The binder covers a broad surface on a type II toxin-antitoxin system VapC family toxin, taking in two strands that offer backbone hydrogen bonds, their hydrophobic surroundings, and neighbouring helices and arginine-bearing loops. It is a 75-residue minibinder that meets this surface with two helices and two strands.

Target sequence: MDEGRVRAVTSALTLLETLVVPYRNTDVSLAARYEKLLTESRGLQLIEIDRPLLRHAAQLRAVAGVKTPDALQLAAGMIGGCKVFLTHDRKLPPIGGLHVLQLGSYL

Starting binder: SLSREDEERIVDRLIKFYNENKHLSPEEFERRLHSFLLELSEEFGVIFLYFVKAREKGPPDVSIGFRARGEEDDN

Structure prediction before any mutation:
Amino acid sequence: MDEGRVRAVTSALTLLETLVVPYRNTDVSLAARYEKLLTESRGLQLIEIDRPLLRHAAQLRAVAGVKTPDALQLAAGMIGGCKVFLTHDRKLPPIGGLHVLQLGSYL
Amino acid sequence: SLSREDEERIVDRLIKFYNENKHLSPEEFERRLHSFLLELSEEFGVIFLYFVKAREKGPPDVSIGFRARGEEDDN
Repeated sequence: MDEGRVRAVTSALTLLETLVVPYRNTDVSLAARYEKLLTESRGLQLIEIDRPLLRHAAQLRAVAGVKTPDALQLAAGMIGGCKVFLTHDRKLPPIGGLHVLQLGSYL
Repeated sequence: SLSREDEERIVDRLIKFYNENKHLSPEEFERRLHSFLLELSEEFGVIFLYFVKAREKGPPDVSIGFRARGEEDDN
């Protein structure tokens, strides 16, 4: 177990989304490099998609109508205690306790 | 806890990073993002949560959240 301080966390969802293009292109070497980058970087923790996360994401889908990838991201932010959450170029609904901002709106 | 001013400074730094790096290959973007978030975490005393979806064309789809590091985060 890494005894150092965790400084950044990413989700198994990022692993999935990062591997799509290498696999589509049959680039096994690149896929392996991405997996190493996400799972073996010092100070970075990759978290699994577990049942508590799925339950929170389901509640967000029920209440706010967001699609599953967004629901998982928002749920992870809420469970992780994030105060601010910047997203790429898409509108997400306000979520209680989380300041959701758009990257595009600052450009 | 994290001041409003520090939150705004972090947001400004994240936006600048994205705009300066969004045209890089997905592999280069993620490597730079990791290094950048780790440095920023130490600078402001925060923990980041991030998601990336790489694209063959166009900017990566990125989401980044953060909070102040508390005593319970040291292990």

All structures and binding changes here come from a model's assessment of each variant's interface, not from measurement. Each mutant is made from, and compared with, the best binder so far, called the working design.

## Mutant 1: R4I+F51K

Binder R4, in the first helix, has no lasting contact with the target, while F51, in the first strand, rests against target S11, Q73 and F85. With R4I+F51K, predicted binding is far poorer. Of those partners the lysine keeps only Q73, and the binder also loses contacts with target T14, T18 and V21. Trading a packed ring for a charge is the likelier cause, although the two substitutions are not tested apart.

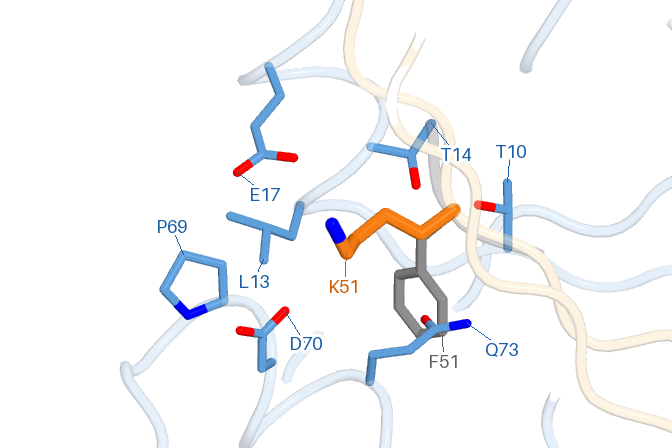
F51K near target T14, E17 and Q73, with the old side chain gray, the new one orange and target residues blue. These views use one predicted model apiece and draw its polar contacts as dashes; some don't hold up in repeat predictions, and the text doesn't count them.

## Mutant 2: I64Q

Binder I64, in the second strand, shares a backbone hydrogen bond with target L86. The prediction for I64Q is reduced binding. The binder shifts, the glutamine finds no stable partner, and binder Y18 stops packing against target H88 and L103. Glutamine has the same backbone groups, so isoleucine's greasy, strand-favoring side chain may be what holds this segment in place.

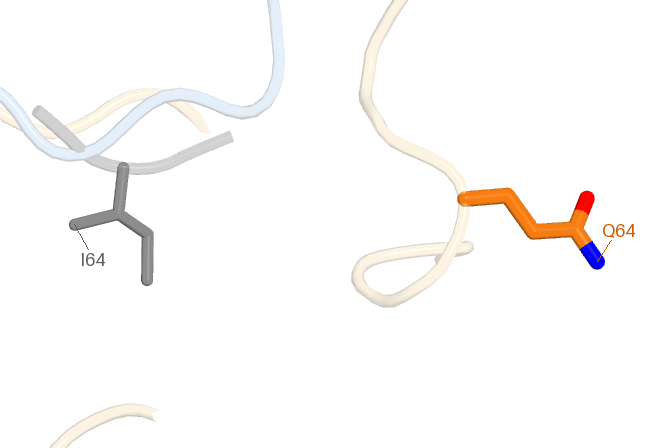
I64Q, with the old binder laid onto the new pose and no target residue near enough to draw.

## Mutant 3: P26S+F66L

Binder P26, in the second helix, grazes target Y34. Binder F66, in the second strand, pairs with the backbone of target K83 and V84 and leans on V84. The P26S+F66L pair is predicted to reduce affinity. Both new residues keep these contacts, but elsewhere some with target V9, T14 and G43 give way to others with V6 and R7. The contacts offer no clear explanation.

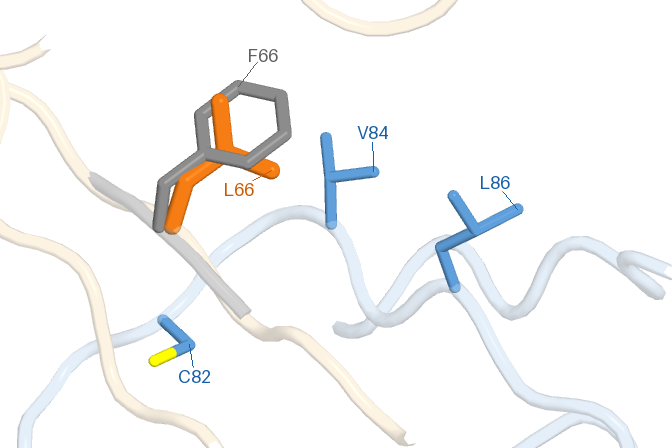
F66L in the double mutant, beside target C82, V84 and L86.

## Mutant 4: F51Y

F51Y adds a hydroxyl to the binder ring that lies against target S11, Q73 and F85. The modelled interface is worse than that of the working design. The tyrosine meets target L13, E17 and Q73, and binder S63 loses its hydrogen bond to that glutamine. Accommodating the hydroxyl may displace the ring and disturb its polar neighbours.

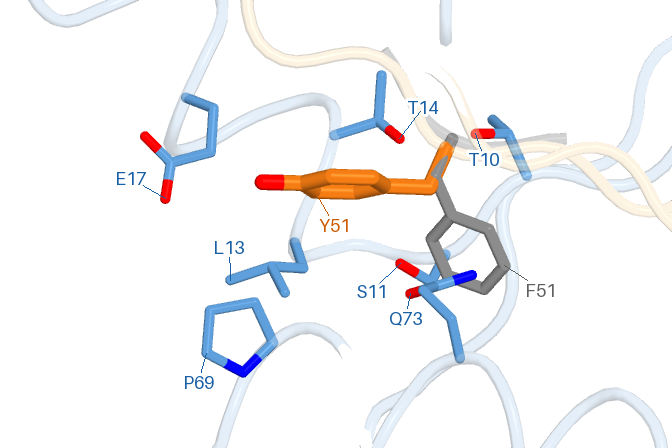
F51Y among target S11, L13, E17 and Q73.

## Mutant 5: F66L

F66L now appears alone, replacing the binder ring that leans on target V84. If this substitution is made, binding is expected to be poorer. Leucine preserves both the backbone pairing and the V84 contact, so the local contacts do not account for the result. It may fill the space less well than phenylalanine, and it is unfavorable even without P26S.

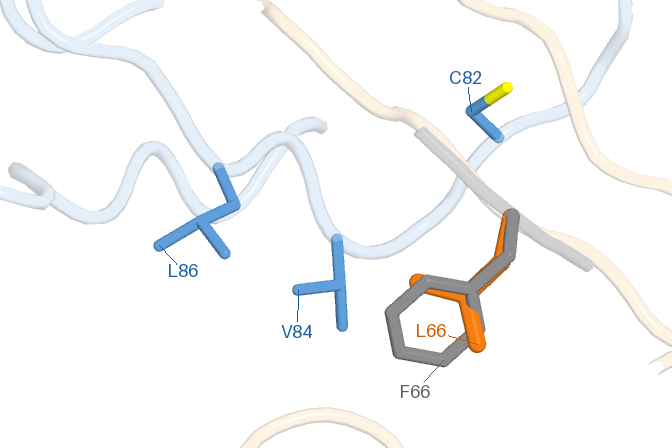
F66L alone, beside target C82, V84 and L86.

## Mutant 6: E30D

Binder E30, in the second helix, forms a hydrogen bond with target T18. For E30D, the computed verdict is weaker binding. Aspartate loses that bond and only brushes target T18, Y34 and L37. Since the charge is unchanged, the loss of one methylene group of reach is a plausible cause.

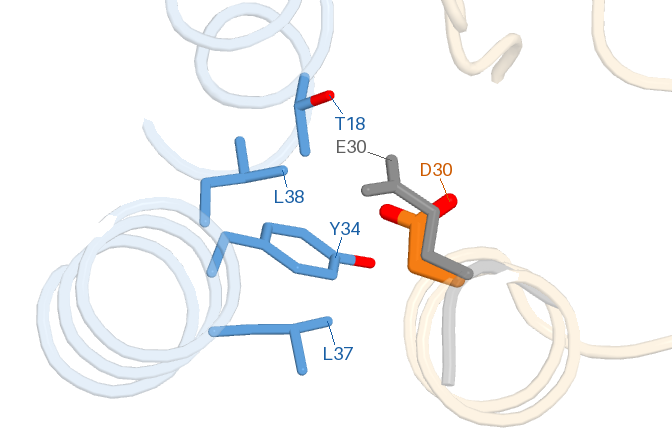
E30D near target T18, Y34 and L37.

## Mutant 7: L49Y+P60T

Binder L49, in the first strand, sits against target V9, A76 and C82, while P60, in a binder loop, skims target H88. The L49Y+P60T pair is predicted to enhance affinity, and both substitutions enter the working design. Tyrosine keeps the leucine's partners and adds target G77 and G80, whereas the threonine makes no persistent contact. Glycines leave backbone exposed for a flat ring to cover, which may explain the gain, but a contribution from P60T cannot be excluded.

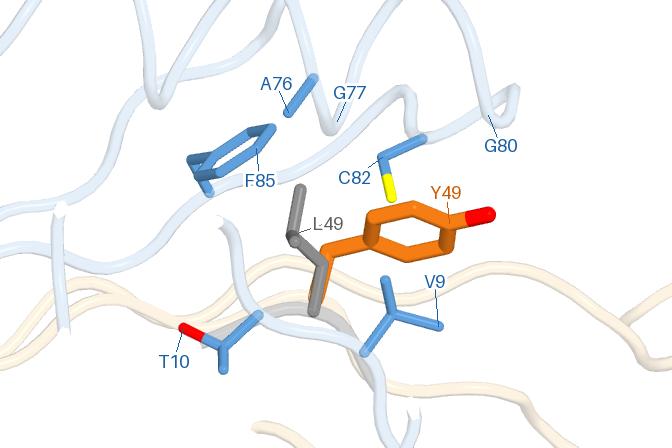
L49Y with target V9, A76, G77, G80 and C82.

## Mutant 8: Y49R+E56K

Binder Y49 covers that largely nonpolar patch, and the binder's loop residue E56 touches target V21. With Y49R+E56K, the predicted interface is far worse than that of the working design. The pose changes, the arginine turns to target G4, R7 and V9, and the lysine loses hold of the target. The patch probably suits a charge poorly, and either substitution could be unwelcome on an arginine-bearing surface.

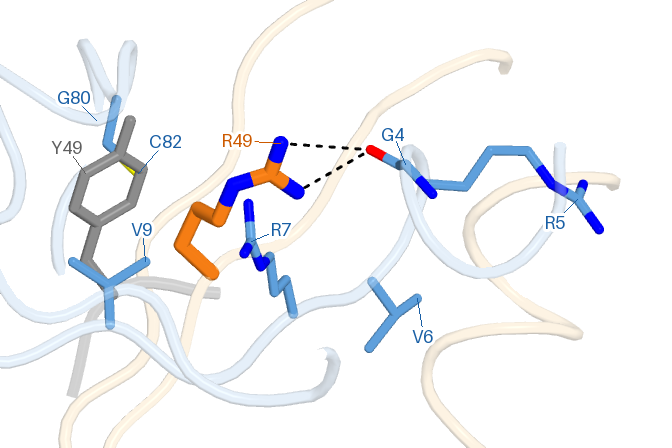
Y49R with target G4, R7, V9, G80 and C82.

## Mutant 9: E30R

In the working design, binder E30 lies against target Y34. If E30R is made, binding is expected to weaken. The arginine settles on target T18 instead, and nearby binder E27 loses its contact with target L30 and a hydrogen bond to Y34. Together with E30D, this suggests that both length and charge matter here.

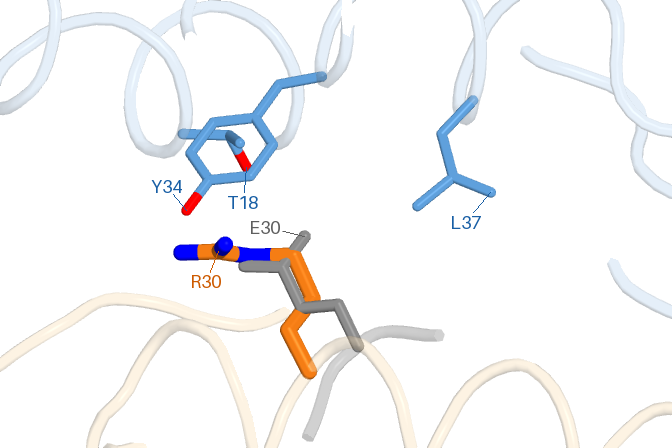
E30R near target T18, Y34 and L37.

## Mutant 10: G65I

Binder G65, in the second strand, makes only glancing contact with target C82, V84 and F85. The prediction for G65I is sharply reduced binding. Isoleucine presses against all three and target G77, but binder V11 parts from target L86, and binder Y49 from target G80. The added bulk seems to pry apart packing elsewhere.

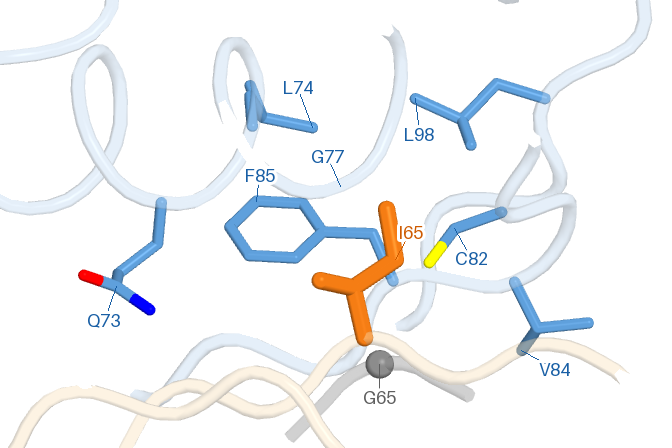
G65I among target G77, C82, V84 and F85.

## Mutant 11: G65V

G65V puts a smaller branched side chain on the same binder glycine, facing target C82, V84 and F85. This substitution is predicted to reduce affinity greatly. Valine contacts target C82 and V100, while binder V11 and L14 both come away from target L86. As with isoleucine, the apparent vacancy may be clearance that the strand needs in order to lie close.

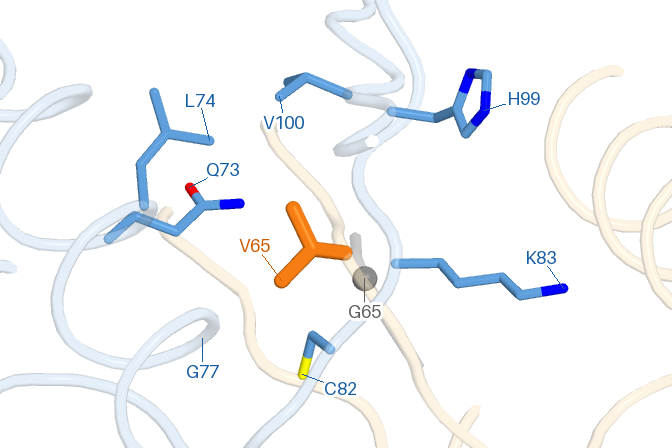
G65V near target G77, C82 and V100.

## Mutant 12: L14A

Binder L14, in the first helix, rests on target L86. With L14A, the modelled interface is better than that of the working design, and the substitution is carried forward. Alanine only grazes target L86 and L103, and no contact is gained elsewhere, so the contacts leave the improvement unexplained. A smaller residue may let the helix settle more comfortably.

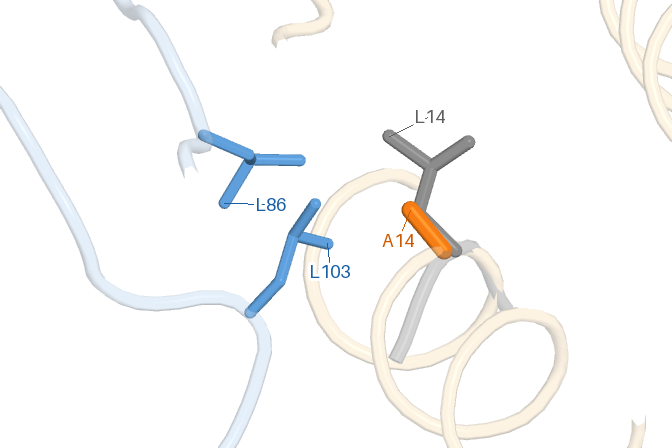
L14A beside target L86 and L103.

## Mutant 13: Y50P

Binder Y50, in the first strand, lies against target A8, V9, T10 and L44 and pairs with the V9 backbone. If Y50P is made, binding is expected to be far poorer. At this position only a backbone hydrogen bond to target T10 survives. Proline lacks both the aromatic ring and the amide hydrogen, so it probably undoes packing and strand pairing together.

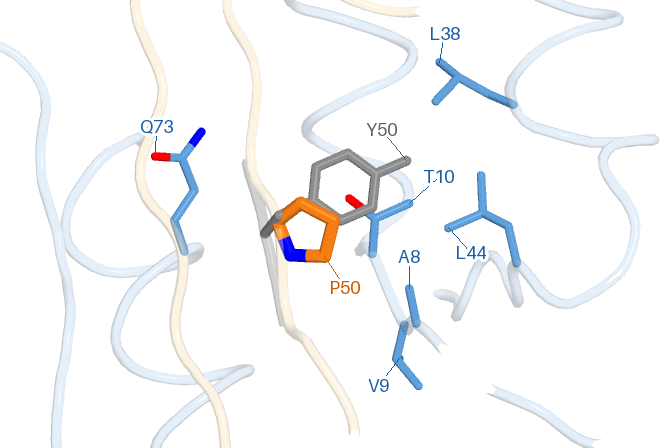
Y50P with target A8, V9, T10 and L44.

## Mutant 14: P26H

Binder P26, early in the second helix, hardly reaches target Y34. The prediction for P26H is enhanced binding, and histidine joins the working design. Its ring packs against target Y34, a plausible source of the gain. More distant changes may also help, as new hydrogen bonds link binder N19 to the backbone of target L103, and binder A54 to that of target E17.

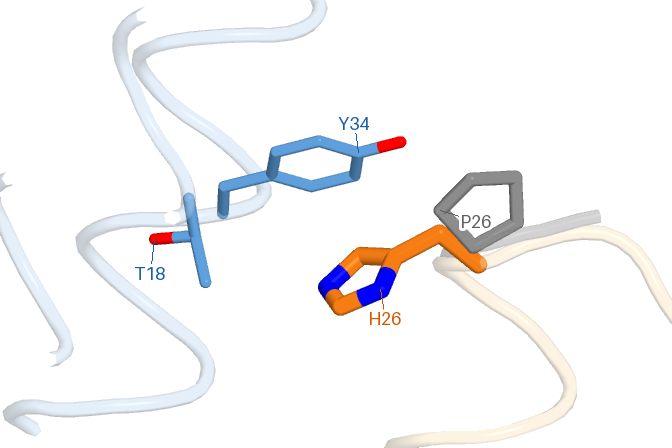
P26H near target T18 and Y34.

## Mutant 15: E42W+K53E

Binder E42, in the second helix, forms salt bridges with target R5 and R7, and binder K53, in the first strand, lies against target E17. The E42W+K53E pair is predicted to lower affinity. Tryptophan forfeits both bridges and scarcely meets R7, while the new glutamate puts a like charge beside E17. Both changes look electrostatically unfavorable, and their effects cannot be separated.

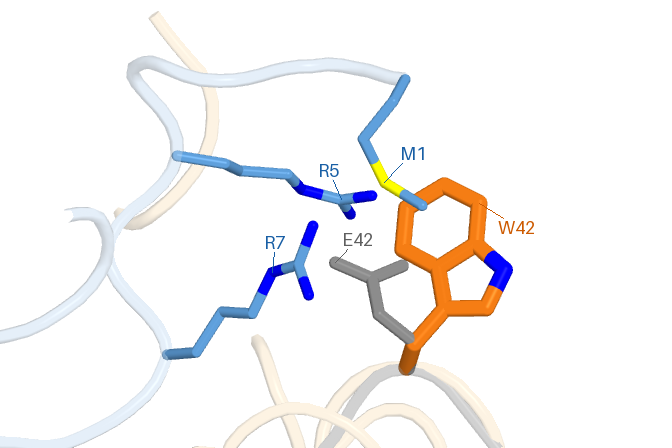
E42W near target M1, R5 and R7.

## Mutant 16: R31M

Binder R31, in the second helix, leans on target L37. With R31M, the computed interface is worse than that of the working design. Methionine keeps this contact, but the hydrogen bonds from binder N19 and A54 to the target disappear. Nothing in the local packing explains those distant losses.

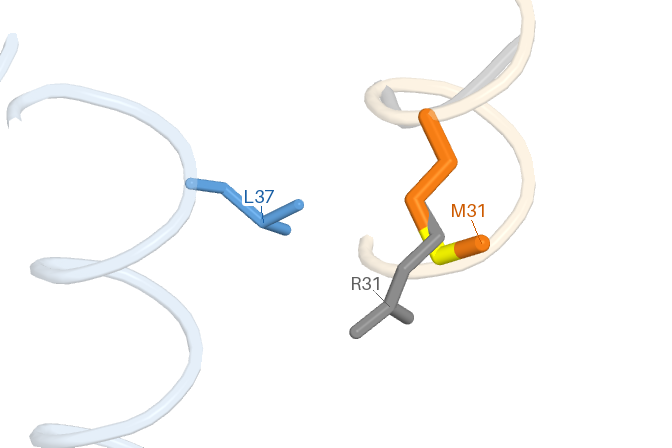
R31M beside target L37.

## Mutant 17: R69D

Binder R69, in the loop after the second strand, lies against target R5 despite their like charges and donates a hydrogen bond to the backbone of target V6. If R69D is made, predicted binding is poorer. Aspartate forms no salt bridge with R5, nor any other lasting contact. Arginine's reach and hydrogen bonding apparently outweigh the repulsion.

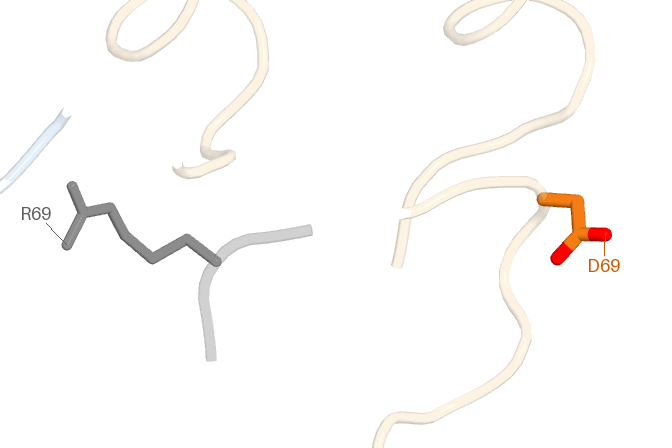
R69D, with the old binder laid onto the new pose and no target residue close enough to show.

## Mutant 18: V11D

Binder V11, in the first helix, nestles against target L86 and L101. For V11D, the computed verdict is much weaker binding. Aspartate retains only L86, and binder V62 switches its backbone pairing from target H88 to L103. Removing water from a carboxylate to set it among leucines is probably costly.

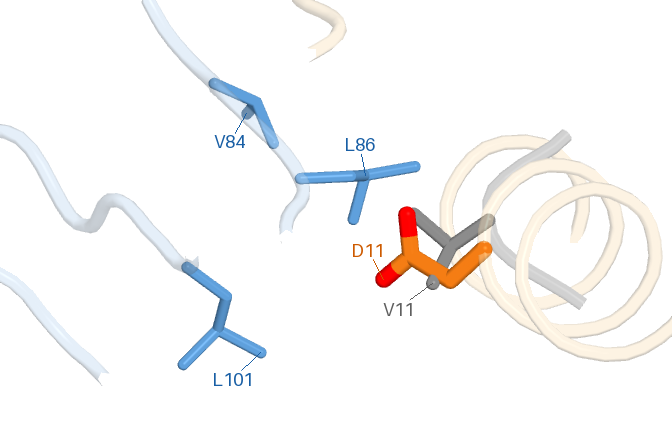
V11D with target V84, L86 and L101.

## Mutant 19: F48I+R55E

Binder F48, in the first strand, covers target A8 and pairs with the backbone of target R7 and V9, while the binder's loop residue R55 just brushes target V21. The F48I+R55E pair is predicted to reduce affinity. Both positions keep their contacts, though binder E7 and N19 lose theirs with target V84 and L103. The contacts do not reveal which substitution is responsible.

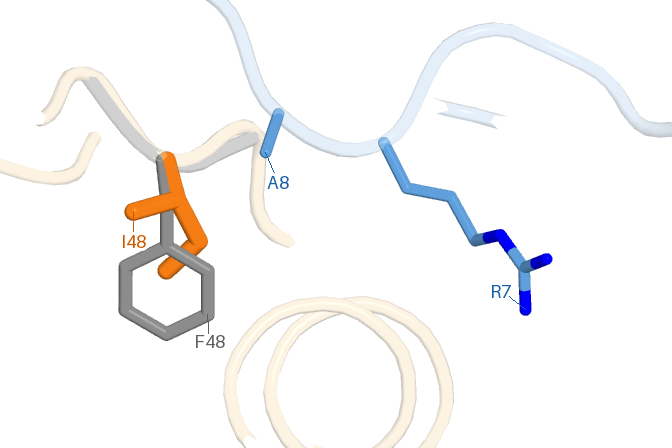
F48I beside target R7 and A8.

## The resulting design and what the target favors

The best design carries L14A+P26H+L49Y+P60T. Its predicted binding is far better than that of the starting binder, and its interface is modelled with confidence.

Final sequence: SLSREDEERIVDRAIKFYNENKHLSHEEFERRLHSFLLELSEEFGVIFYYFVKAREKGPTDVSIGFRARGEEDDN

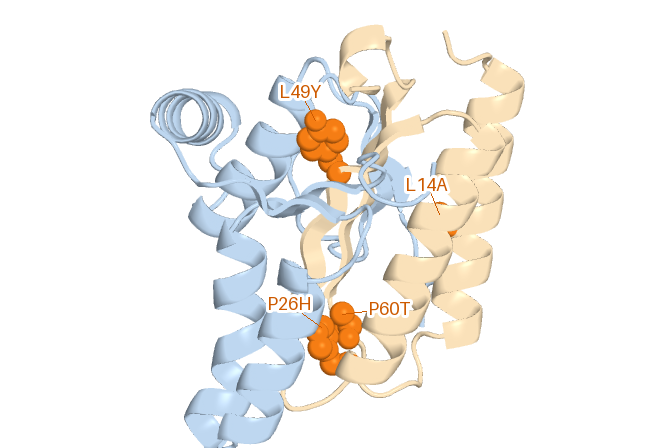
The final complex, with the target pale blue, the binder pale orange and the side chains that differ from the start as orange spheres.

The predictions favor a binder whose strands pair with the target backbone, through binder positions 48 and 50 at target R7 and V9, and positions 62 and 64 at target H88 and L86. On the binder's first strand they favor aromatic residues: tyrosine at 50, phenylalanine at 51 and, on the evidence of paired substitutions only, phenylalanine at 48 and tyrosine at 49. On the second they favor isoleucine at 64, glycine at 65 and phenylalanine at 66.

In the binder's helices, the preferences are a hydrophobic residue at 11, a small one at 14, histidine at 26 against target Y34, glutamate at 30 and arginine at 31. The modelled interface also favors arginine at binder position 69 and, tested only together, an acid at 42 facing target R5 and R7 with a lysine at 53 beside target E17.

The predictions argue against proline at binder position 50, branched side chains at 65, and charges on the target's nonpolar patches. They also counsel caution with swaps that look conservative, and with reversing a charge merely because a like charge lies nearby.